# Side-chain replacements in a minibinder against Staphylococcus ComK

The binder covers a surface of the competence protein ComK made of an exposed strand, its flanking loops and one face of a helix. The strand offers backbone hydrogen bonds, and the neighbouring side chains form a largely aromatic and aliphatic patch.

Target sequence: MIPHNSYHLLYIQTLQHSEHKTKCCFSTYDMVLPFPIKKVLIYYFEQHNQSYLQRLKLAKRLLAINKLVPLYISDQVVLFPIKHQRAPLQTYINALTIIGLTSTTNGVIITFENNIQLHVDEPYSLIYKKWQESTLLYHLVQKTMQIY

Starting binder, 66 residues: MDEAVERIIEELEKLFTDPGSSASIVRVTPTDSDDPNTIEIVRSRDGRLSADDIEFIRDMILRLYA

Co-folded model of the target and the binder:
Amino acid sequence: MIPHNSYHLLYIQTLQHSEHKTKCCFSTYDMVLPFPIKKVLIYYFEQHNQSYLQRLKLAKRLLAINKLVPLYISDQVVLFPIKHQRAPLQTYINALTIIGLTSTTNGVIITFENNIQLHVDEPYSLIYKKWQESTLLYHLVQKTMQIY
Amino acid sequence: MDEAVERIIEELEKLFTDPGSSASIVRVTPTDSDDPNTIEIVRSRDGRLSADDIEFIRDMILRLYA
Repeated sequence: MIPHNSYHLLYIQTLQHSEHKTKCCFSTYDMVLPFPIKKVLIYYFEQHNQSYLQRLKLAKRLLAINKLVPLYISDQVVLFPIKHQRAPLQTYINALTIIGLTSTTNGVIITFENNIQLHVDEPYSLIYKKWQESTLLYHLVQKTMQIY
Repeated sequence: MDEAVERIIEELEKLFTDPGSSASIVRVTPTDSDDPNTIEIVRSRDGRLSADDIEFIRDMILRLYA
């Protein structure tokens, strides 16, 4: 069996002990890159001929929000941040790969496909709201693309 | 062709062609120097990177180091 979804991105985050390094978590492997998270994000936009600013403006307009704005990158990747852009430690989560959220005393456990988990120290209501917004964004963009 | 990219490709090809390898962590240094620009690849499930995984990683490295 060939794992065609082995590069299916689950989340991207700044390494806690090295802010100049980025962890990319995929369904079958992790990669630690010696680059800031913004450079890694730019790679994903460029791979899909997309502009960060254009995708940011689109999501702000479609969702009518101005903070922690989800980003539509492709049919398989819609990333939402959980920290503002100036935070030294950032996490971007692919909403399309989330299969569950579990509240804990210290935050939320996000369960992805293949039962990979990520713990975040943010309120459950925030993560659930961002997941809903990202899912809505996905559908809104898909409807726009279907018109063409 | 960038020497760093060629070294990375060689390390990935060694991993890909090792039959029955269960290595969980591959550390690849893309420069000739003793520098901190090491890439770590940690397999989480299959014990082996596919050819598709290697091509994706190669493209990512080429673009990020360009």

The binder's second strand and following loop pair with target V32, D30 and T28. Its second helix lies across target F26, Y29, M31, L33, F35, Y43 and Y44. Nothing here was made or assayed; all structures and binding effects are computed. Each step makes replacements in the best binder so far, the incumbent, and is compared with it.

## P36->G and V42->T

The predicted effect of P36->G with V42->T is improved binding. Binder position 42, on the second strand, keeps its backbone hydrogen bond to target D30, and threonine preserves valine's strand-friendly branching. Loop residue G36 grazes target P34, where proline had no steady contact. These small differences do not explain the gain. Both replacements are carried forward.

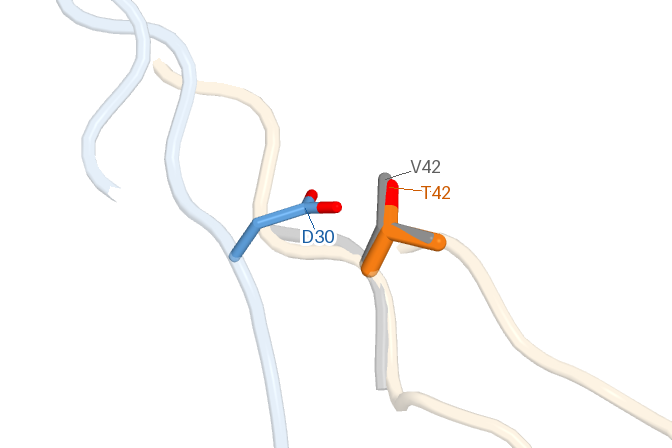
V42->T beside target D30, with the old side chain gray, the new one orange and target residues blue. Here and below, any dashes link polar atoms that lie close in one sampled model; only those that persist from model to model count as bonds in the text.

## G47->S and M60->I

G47->S with M60->I reduces modelled binding. Binder loop residue S47 adds packing and a hydrogen bond at target T28. On the second helix, I60 still meets target M31, L33 and Y43 but loses Y44. A shorter, branched side chain may fit less well than flexible methionine, although either replacement could be responsible. The incumbent stays.

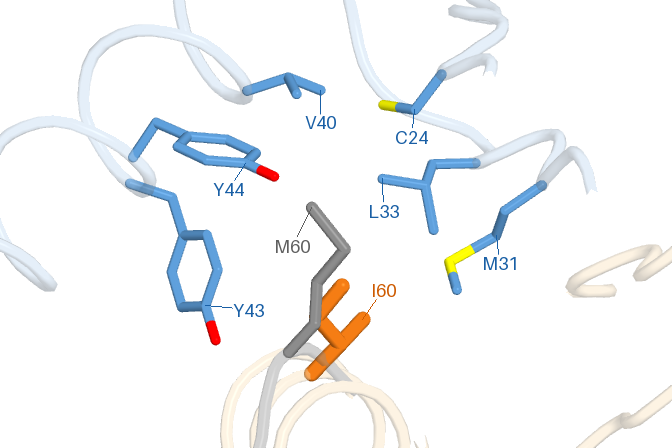
M60->I among target M31, L33, Y43 and Y44.

## F56->S and Y65->I

For F56->S with Y65->I, the prediction is probably no real difference in affinity. Binder position 56, on the second helix, gives up packing against target F26, Y43 and Y44, and the serine hydrogen-bonds to the backbone of target N5. I65, near the binder's end, only brushes target F35. New contacts, including binder D53 with target T28, may offset the lost aromatic packing. Neither replacement is kept.

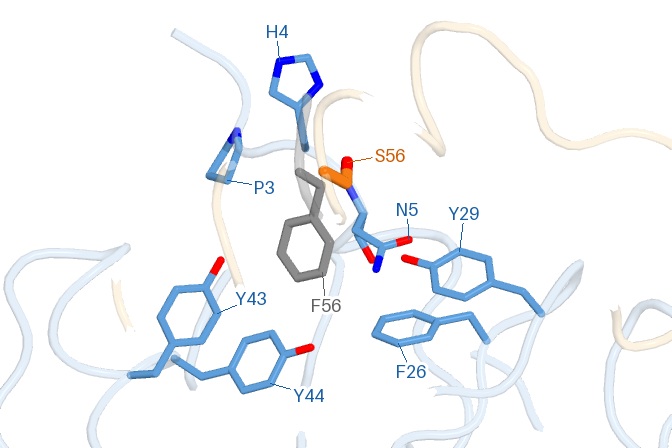
F56->S with target N5, F26, Y43 and Y44.

## S44->V, L64->W and Y65->Q

The variant with S44->V, L64->W and Y65->Q is expected to bind about as tightly as the incumbent. Binder loop residue V44 extends its packing to target Y29 and D30 but loses a hydrogen bond to the Y29 backbone. At the end of the second helix, W64 trades target L33 and K39 for P34, and Q65 leaves target F35. Gains and losses may cancel, and the incumbent stays.

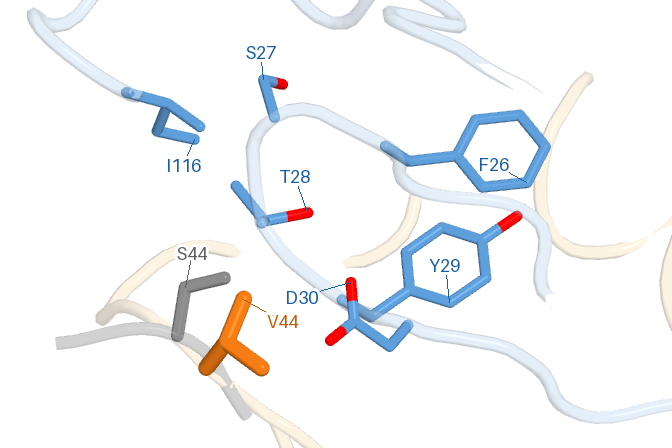
S44->V beside target T28, Y29 and D30.

## R48->H and I57->Y

R48->H with I57->Y weakens predicted binding. The variant cannot be placed on the target with confidence, so its contacts are unknown. In the incumbent, loop residue R48 only grazes target T28, while helix residue I57 rests against target Y29 and M31. Tyrosine may be too bulky there, but this is untested in isolation. Both replacements are dropped.

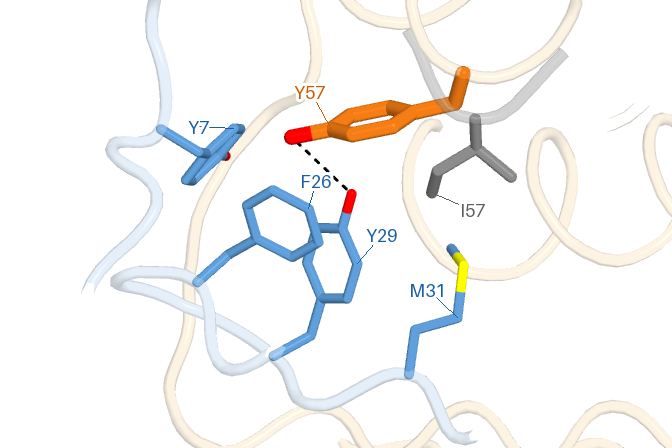
I57->Y with target Y29 and M31.

## I8->L and S44->H

Relative to the incumbent, I8->L with S44->H improves computed binding. Binder H44 keeps the backbone pairing with target T28, packs against T28, Y29, D30 and I116, and hydrogen-bonds to D30 and the S27 backbone. Its ring offers both a flat surface and polar nitrogens, which plausibly suits this mixed site. Binder position 8, in the first helix, makes no steady target contact, though an indirect contribution remains possible. Both are carried forward.

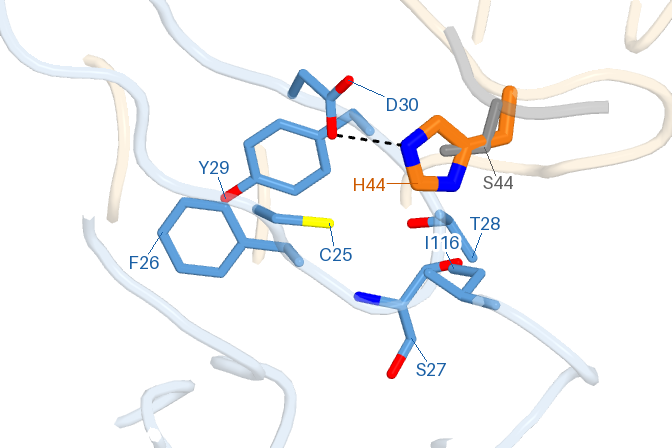
S44->H among target S27, T28, Y29, D30 and I116.

## T17->R and D52->A

T17->R with D52->A leaves modelled binding much as it was. Binder position 17, in the first helix, stays off the interface, and position 52, in the second, loses only a faint contact with target P3. Neither charge change appears to matter much at these peripheral sites. The incumbent stays.

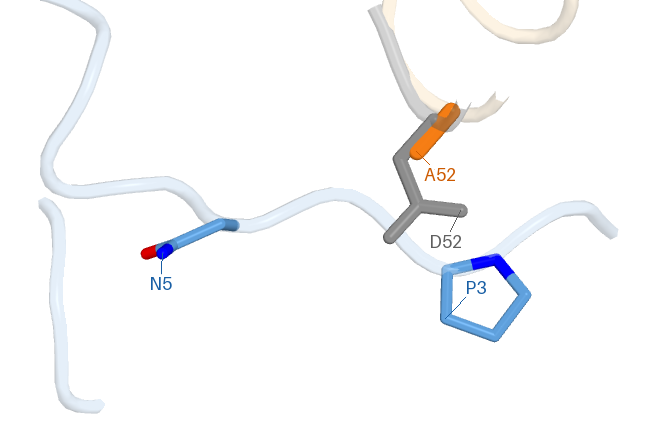
D52->A near target P3 and N5.

## F16->R and G47->A

The model points to a gain in affinity for F16->R with G47->A. Binder A47 packs against target T28, which glycine scarcely reached, while binder R48 loses its backbone hydrogen bond to that residue. The added methyl group may fill a small gap. R16, in the binder's first helix, has no steady target contact, and its share of the gain is unresolved. Both are carried forward.

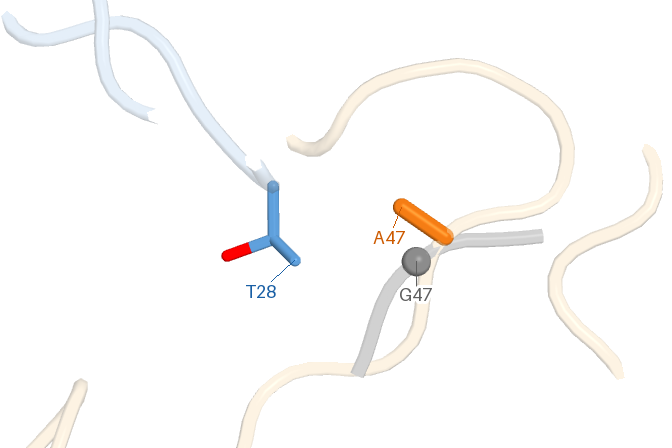
G47->A beside target T28.

## F56->R and L64->D

The variant with F56->R and L64->D is predicted to bind far less tightly than the incumbent. Binder F56 lay against target I2, Y7, F26, Y43 and Y44; arginine retains only Y7. Binder D64 keeps target F35 but loses L33 and K39. Placing two charges on a largely nonpolar surface probably costs both packing and favorable hydration. Both replacements are dropped.

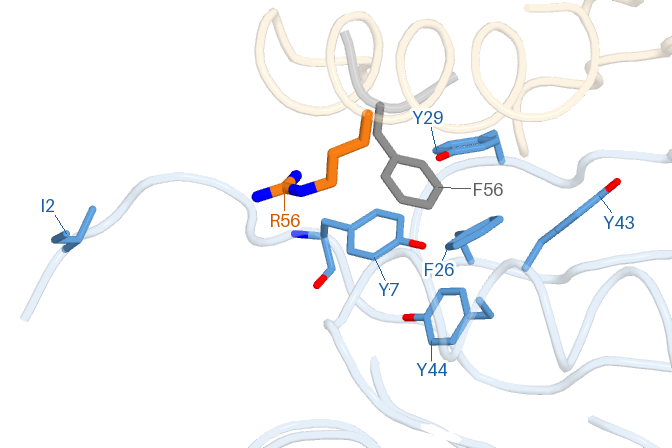
F56->R with target I2, Y7, F26, Y43 and Y44.

## G20->D and I25->G

G20->D with I25->G leaves predicted binding essentially unchanged. These binder positions, in a loop and the first strand, have no steady target contact before or after. Elsewhere, binder H44 gains hydrogen bonds to the target backbone, while binder F56 and D59 lose target Y43, with no evident net effect. The incumbent stays.

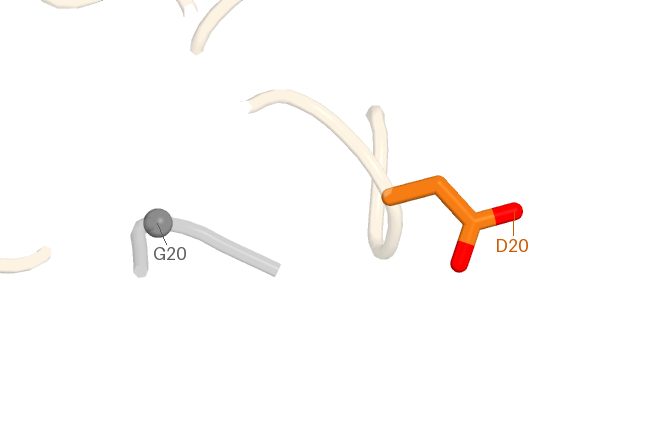
G20->D, with the old binder laid onto the new pose and no target residue close enough to draw.

## E55->A and M60->R

The computed effect of E55->A with M60->R is a large reduction in binding. Binder position 55, on the second helix, remains out of steady contact. R60 keeps target M31 and Y43 and adds Y44, but binder F56 and D59 both lose Y43, and binder L64 loses its hydrogen bond to target K39. A charge amid this hydrophobic patch is the likely difficulty, despite the added contact. Neither replacement is kept.

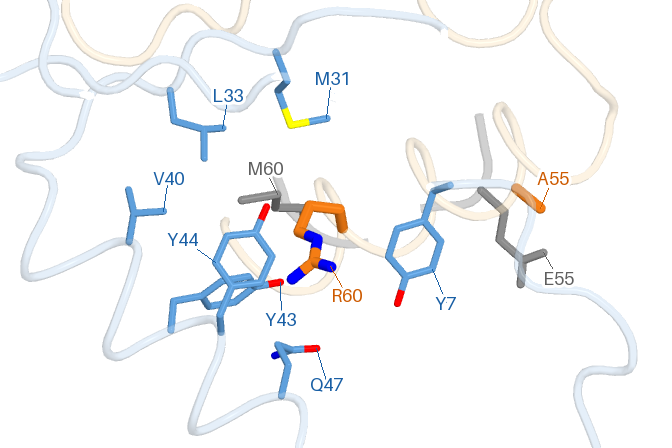
M60->R and E55->A, with target M31, L33, Y43 and Y44.

## I41->T and F56->A

I41->T with F56->A sharply reduces modelled binding. Binder strand residue T41 keeps target Y29 but loses M31. Binder A56 gives up all of phenylalanine's packing and only brushes target Y29. Since serine was tolerated here in an earlier variant, loss of the ring alone may not account for the result. Alanine cannot form serine's side-chain hydrogen bond, and position 41 is also made smaller and more polar. The incumbent stays.

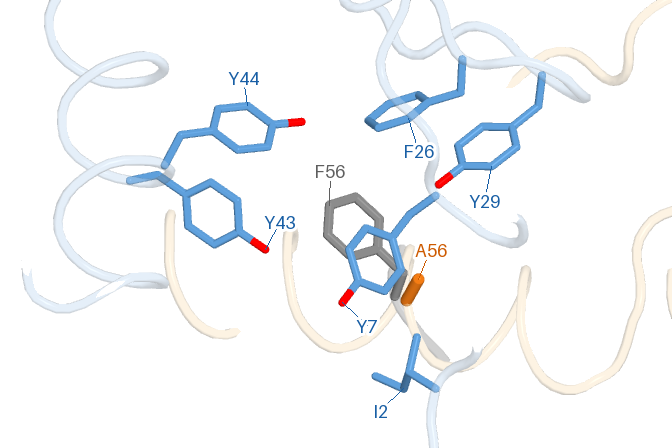
F56->A with target Y7, F26, Y29, Y43 and Y44.

## I9->V and S50->T

For I9->V with S50->T, the prediction is a gain in affinity. Binder position 9, in the first helix, has no steady target contact, and loop position 50 loses a marginal one with target S6. Binder D59 also loses its hydrogen bond to target Y43. The contacts do not explain the improvement. Both replacements are carried forward.

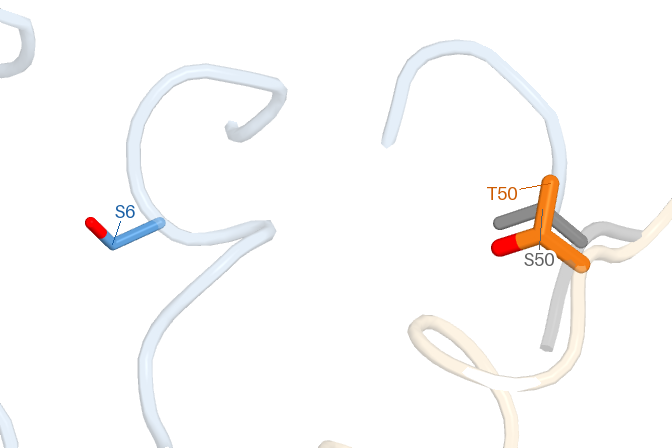
S50->T near target S6.

## M60->A and L64->F

The variant with M60->A and L64->F is expected to bind far less tightly than the incumbent. Binder A60 loses methionine's packing on target M31 and Y43, leaving a backbone hydrogen bond to Y43. Binder F64 gains target L33 and V40 but loses K39. Tryptophan was tolerated at 64 in another combination, so a gap left at 60 is the more plausible cause. Both replacements are dropped.

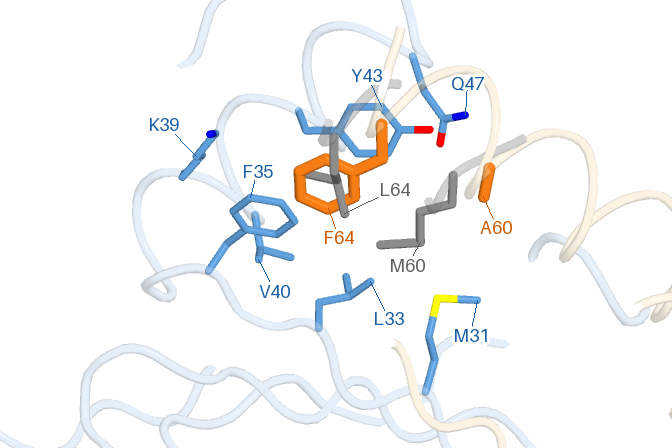
L64->F and M60->A among target M31, L33, F35, K39, V40 and Y43.

## S24->P and I39->V

S24->P with I39->V weakens predicted binding. On the binder's second strand, V39 packs against target L33, where isoleucine only grazed V32, L33 and P34. Binder P24 has no steady target contact. The contacts offer no clear cause, but proline lacks a backbone amide hydrogen and may disturb the binder's first strand. The incumbent stays.

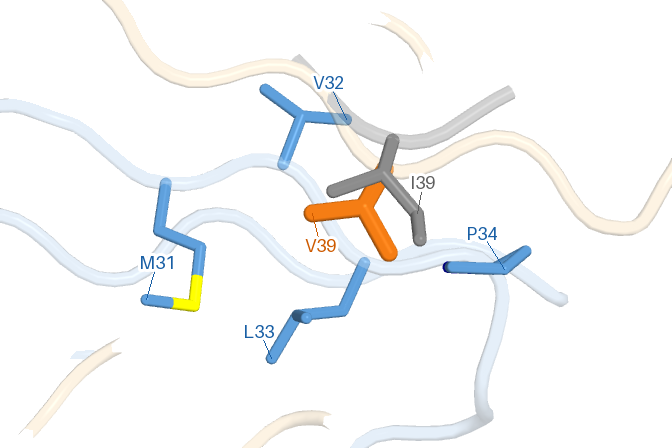
I39->V beside target V32, L33 and P34.

## I39->M and A47->G

Relative to the incumbent, I39->M with A47->G reduces computed binding. Binder M39 packs against target L33, while binder I41 loses target Y29. G47 returns to grazing target T28, and binder R48 regains its hydrogen bond there. The result fits a useful role for the alanine methyl group, without excluding a cost from methionine. Neither replacement is kept.

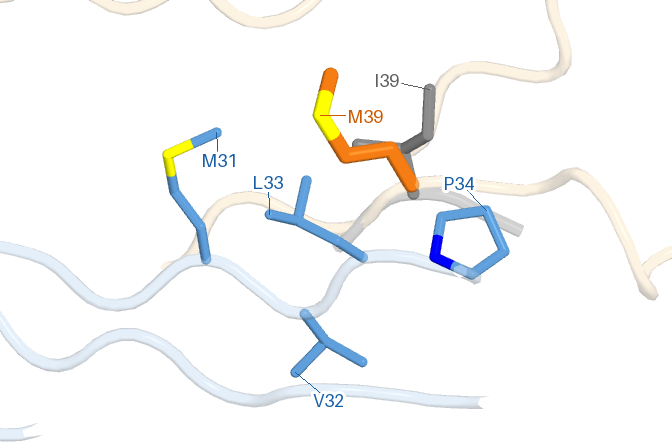
I39->M beside target V32, L33 and P34.

## D2->E and H44->S

D2->E with H44->S lowers modelled binding. Binder position 2, in the first helix, stays off the interface. Binder S44 hydrogen-bonds to the target backbone at T28 and Y29, but loses the packing on Y29, D30 and I116 and the hydrogen bonds to S27 and D30. This reversal, made alongside a different replacement, supports histidine as the source of the earlier gain. The incumbent stays.

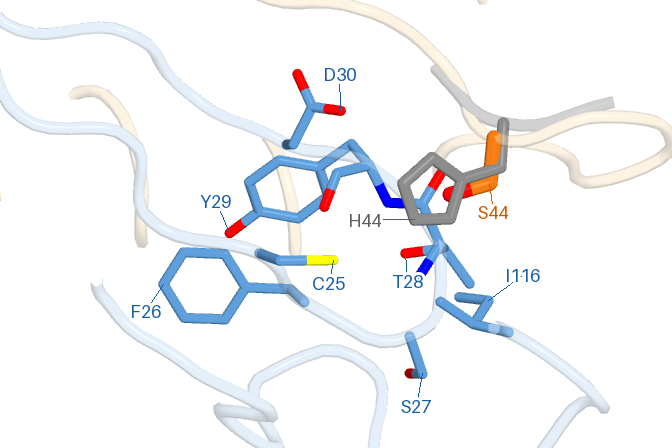
H44->S among target S27, T28, Y29, D30 and I116.

## A4->F, I39->V and I61->V

The model points to a gain in affinity for A4->F, I39->V and I61->V together. Binder F4, in the first helix, has no steady target contact, V39 lightly touches target M31, V32 and L33, and V61, in the second helix, withdraws from L33. Binder F56, D59 and Y65 gain contacts with target Y44, Y43 and P34, respectively, suggesting a small reseating of that helix. I39->V also appeared in a variant with weaker predicted binding, so it cannot take the credit alone. All three are carried forward.

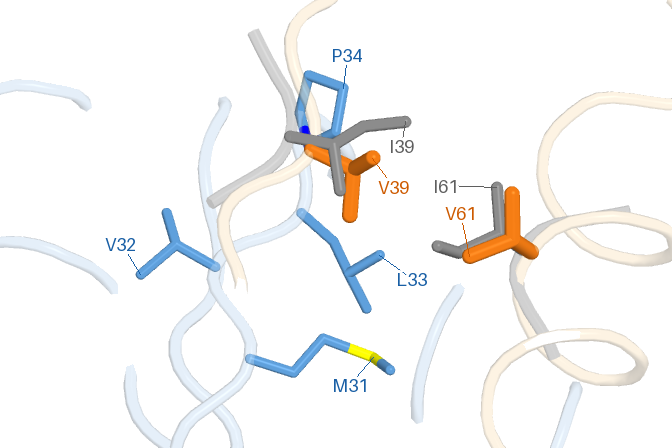
I39->V and I61->V near target M31, V32, L33 and P34.

## The resulting binder

This last variant is the best overall. It is predicted to bind far better than the starting design, with a confidently modelled interface. It carries A4->F, I8->L, I9->V, F16->R, P36->G, I39->V, V42->T, S44->H, G47->A, S50->T and I61->V.

Final binder: MDEFVERLVEELEKLRTDPGSSASIVRVTPTDSDDGNTVEITRHRDARLTADDIEFIRDMVLRLYA

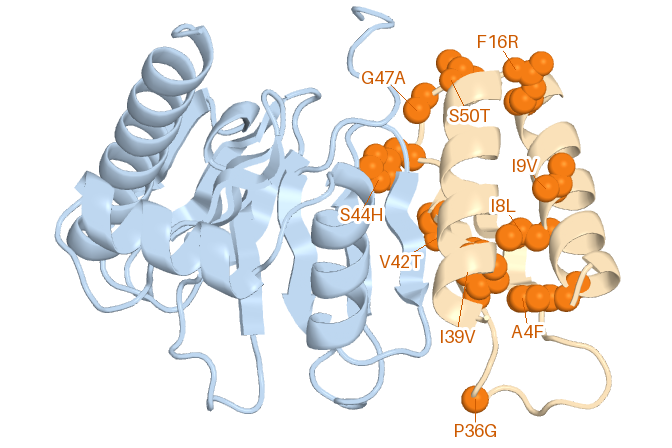
The whole final complex, with the target pale blue, the binder pale orange and side chains that differ from the start as orange spheres.

## What the predictions favor

The predictions favor backbone pairing of binder positions 40, 42 and 44 with target V32, D30 and T28. Histidine is preferred at binder 44, where it both packs and hydrogen-bonds, and alanine appears to suit binder 47 against target T28.

Beside this strand, the favored binder presents a hydrophobic face. Its I41 and I57 cover target Y29 and M31, its flexible M60 spans target M31, L33 and Y43, and its L64 meets target L33 and F35. Binder F56 packs against target F26, Y43 and Y44, although serine there is tolerated in one combination. At the rim, binder D53 and D59 supply hydrogen bonds.

The predictions argue against charges at binder 56, 60 or 64, against shortening M60, and against shrinking 41 and 56 together. Tyrosine at 57 and proline in the first strand are also suspect. Because every step combines replacements, these single-position preferences remain inferences.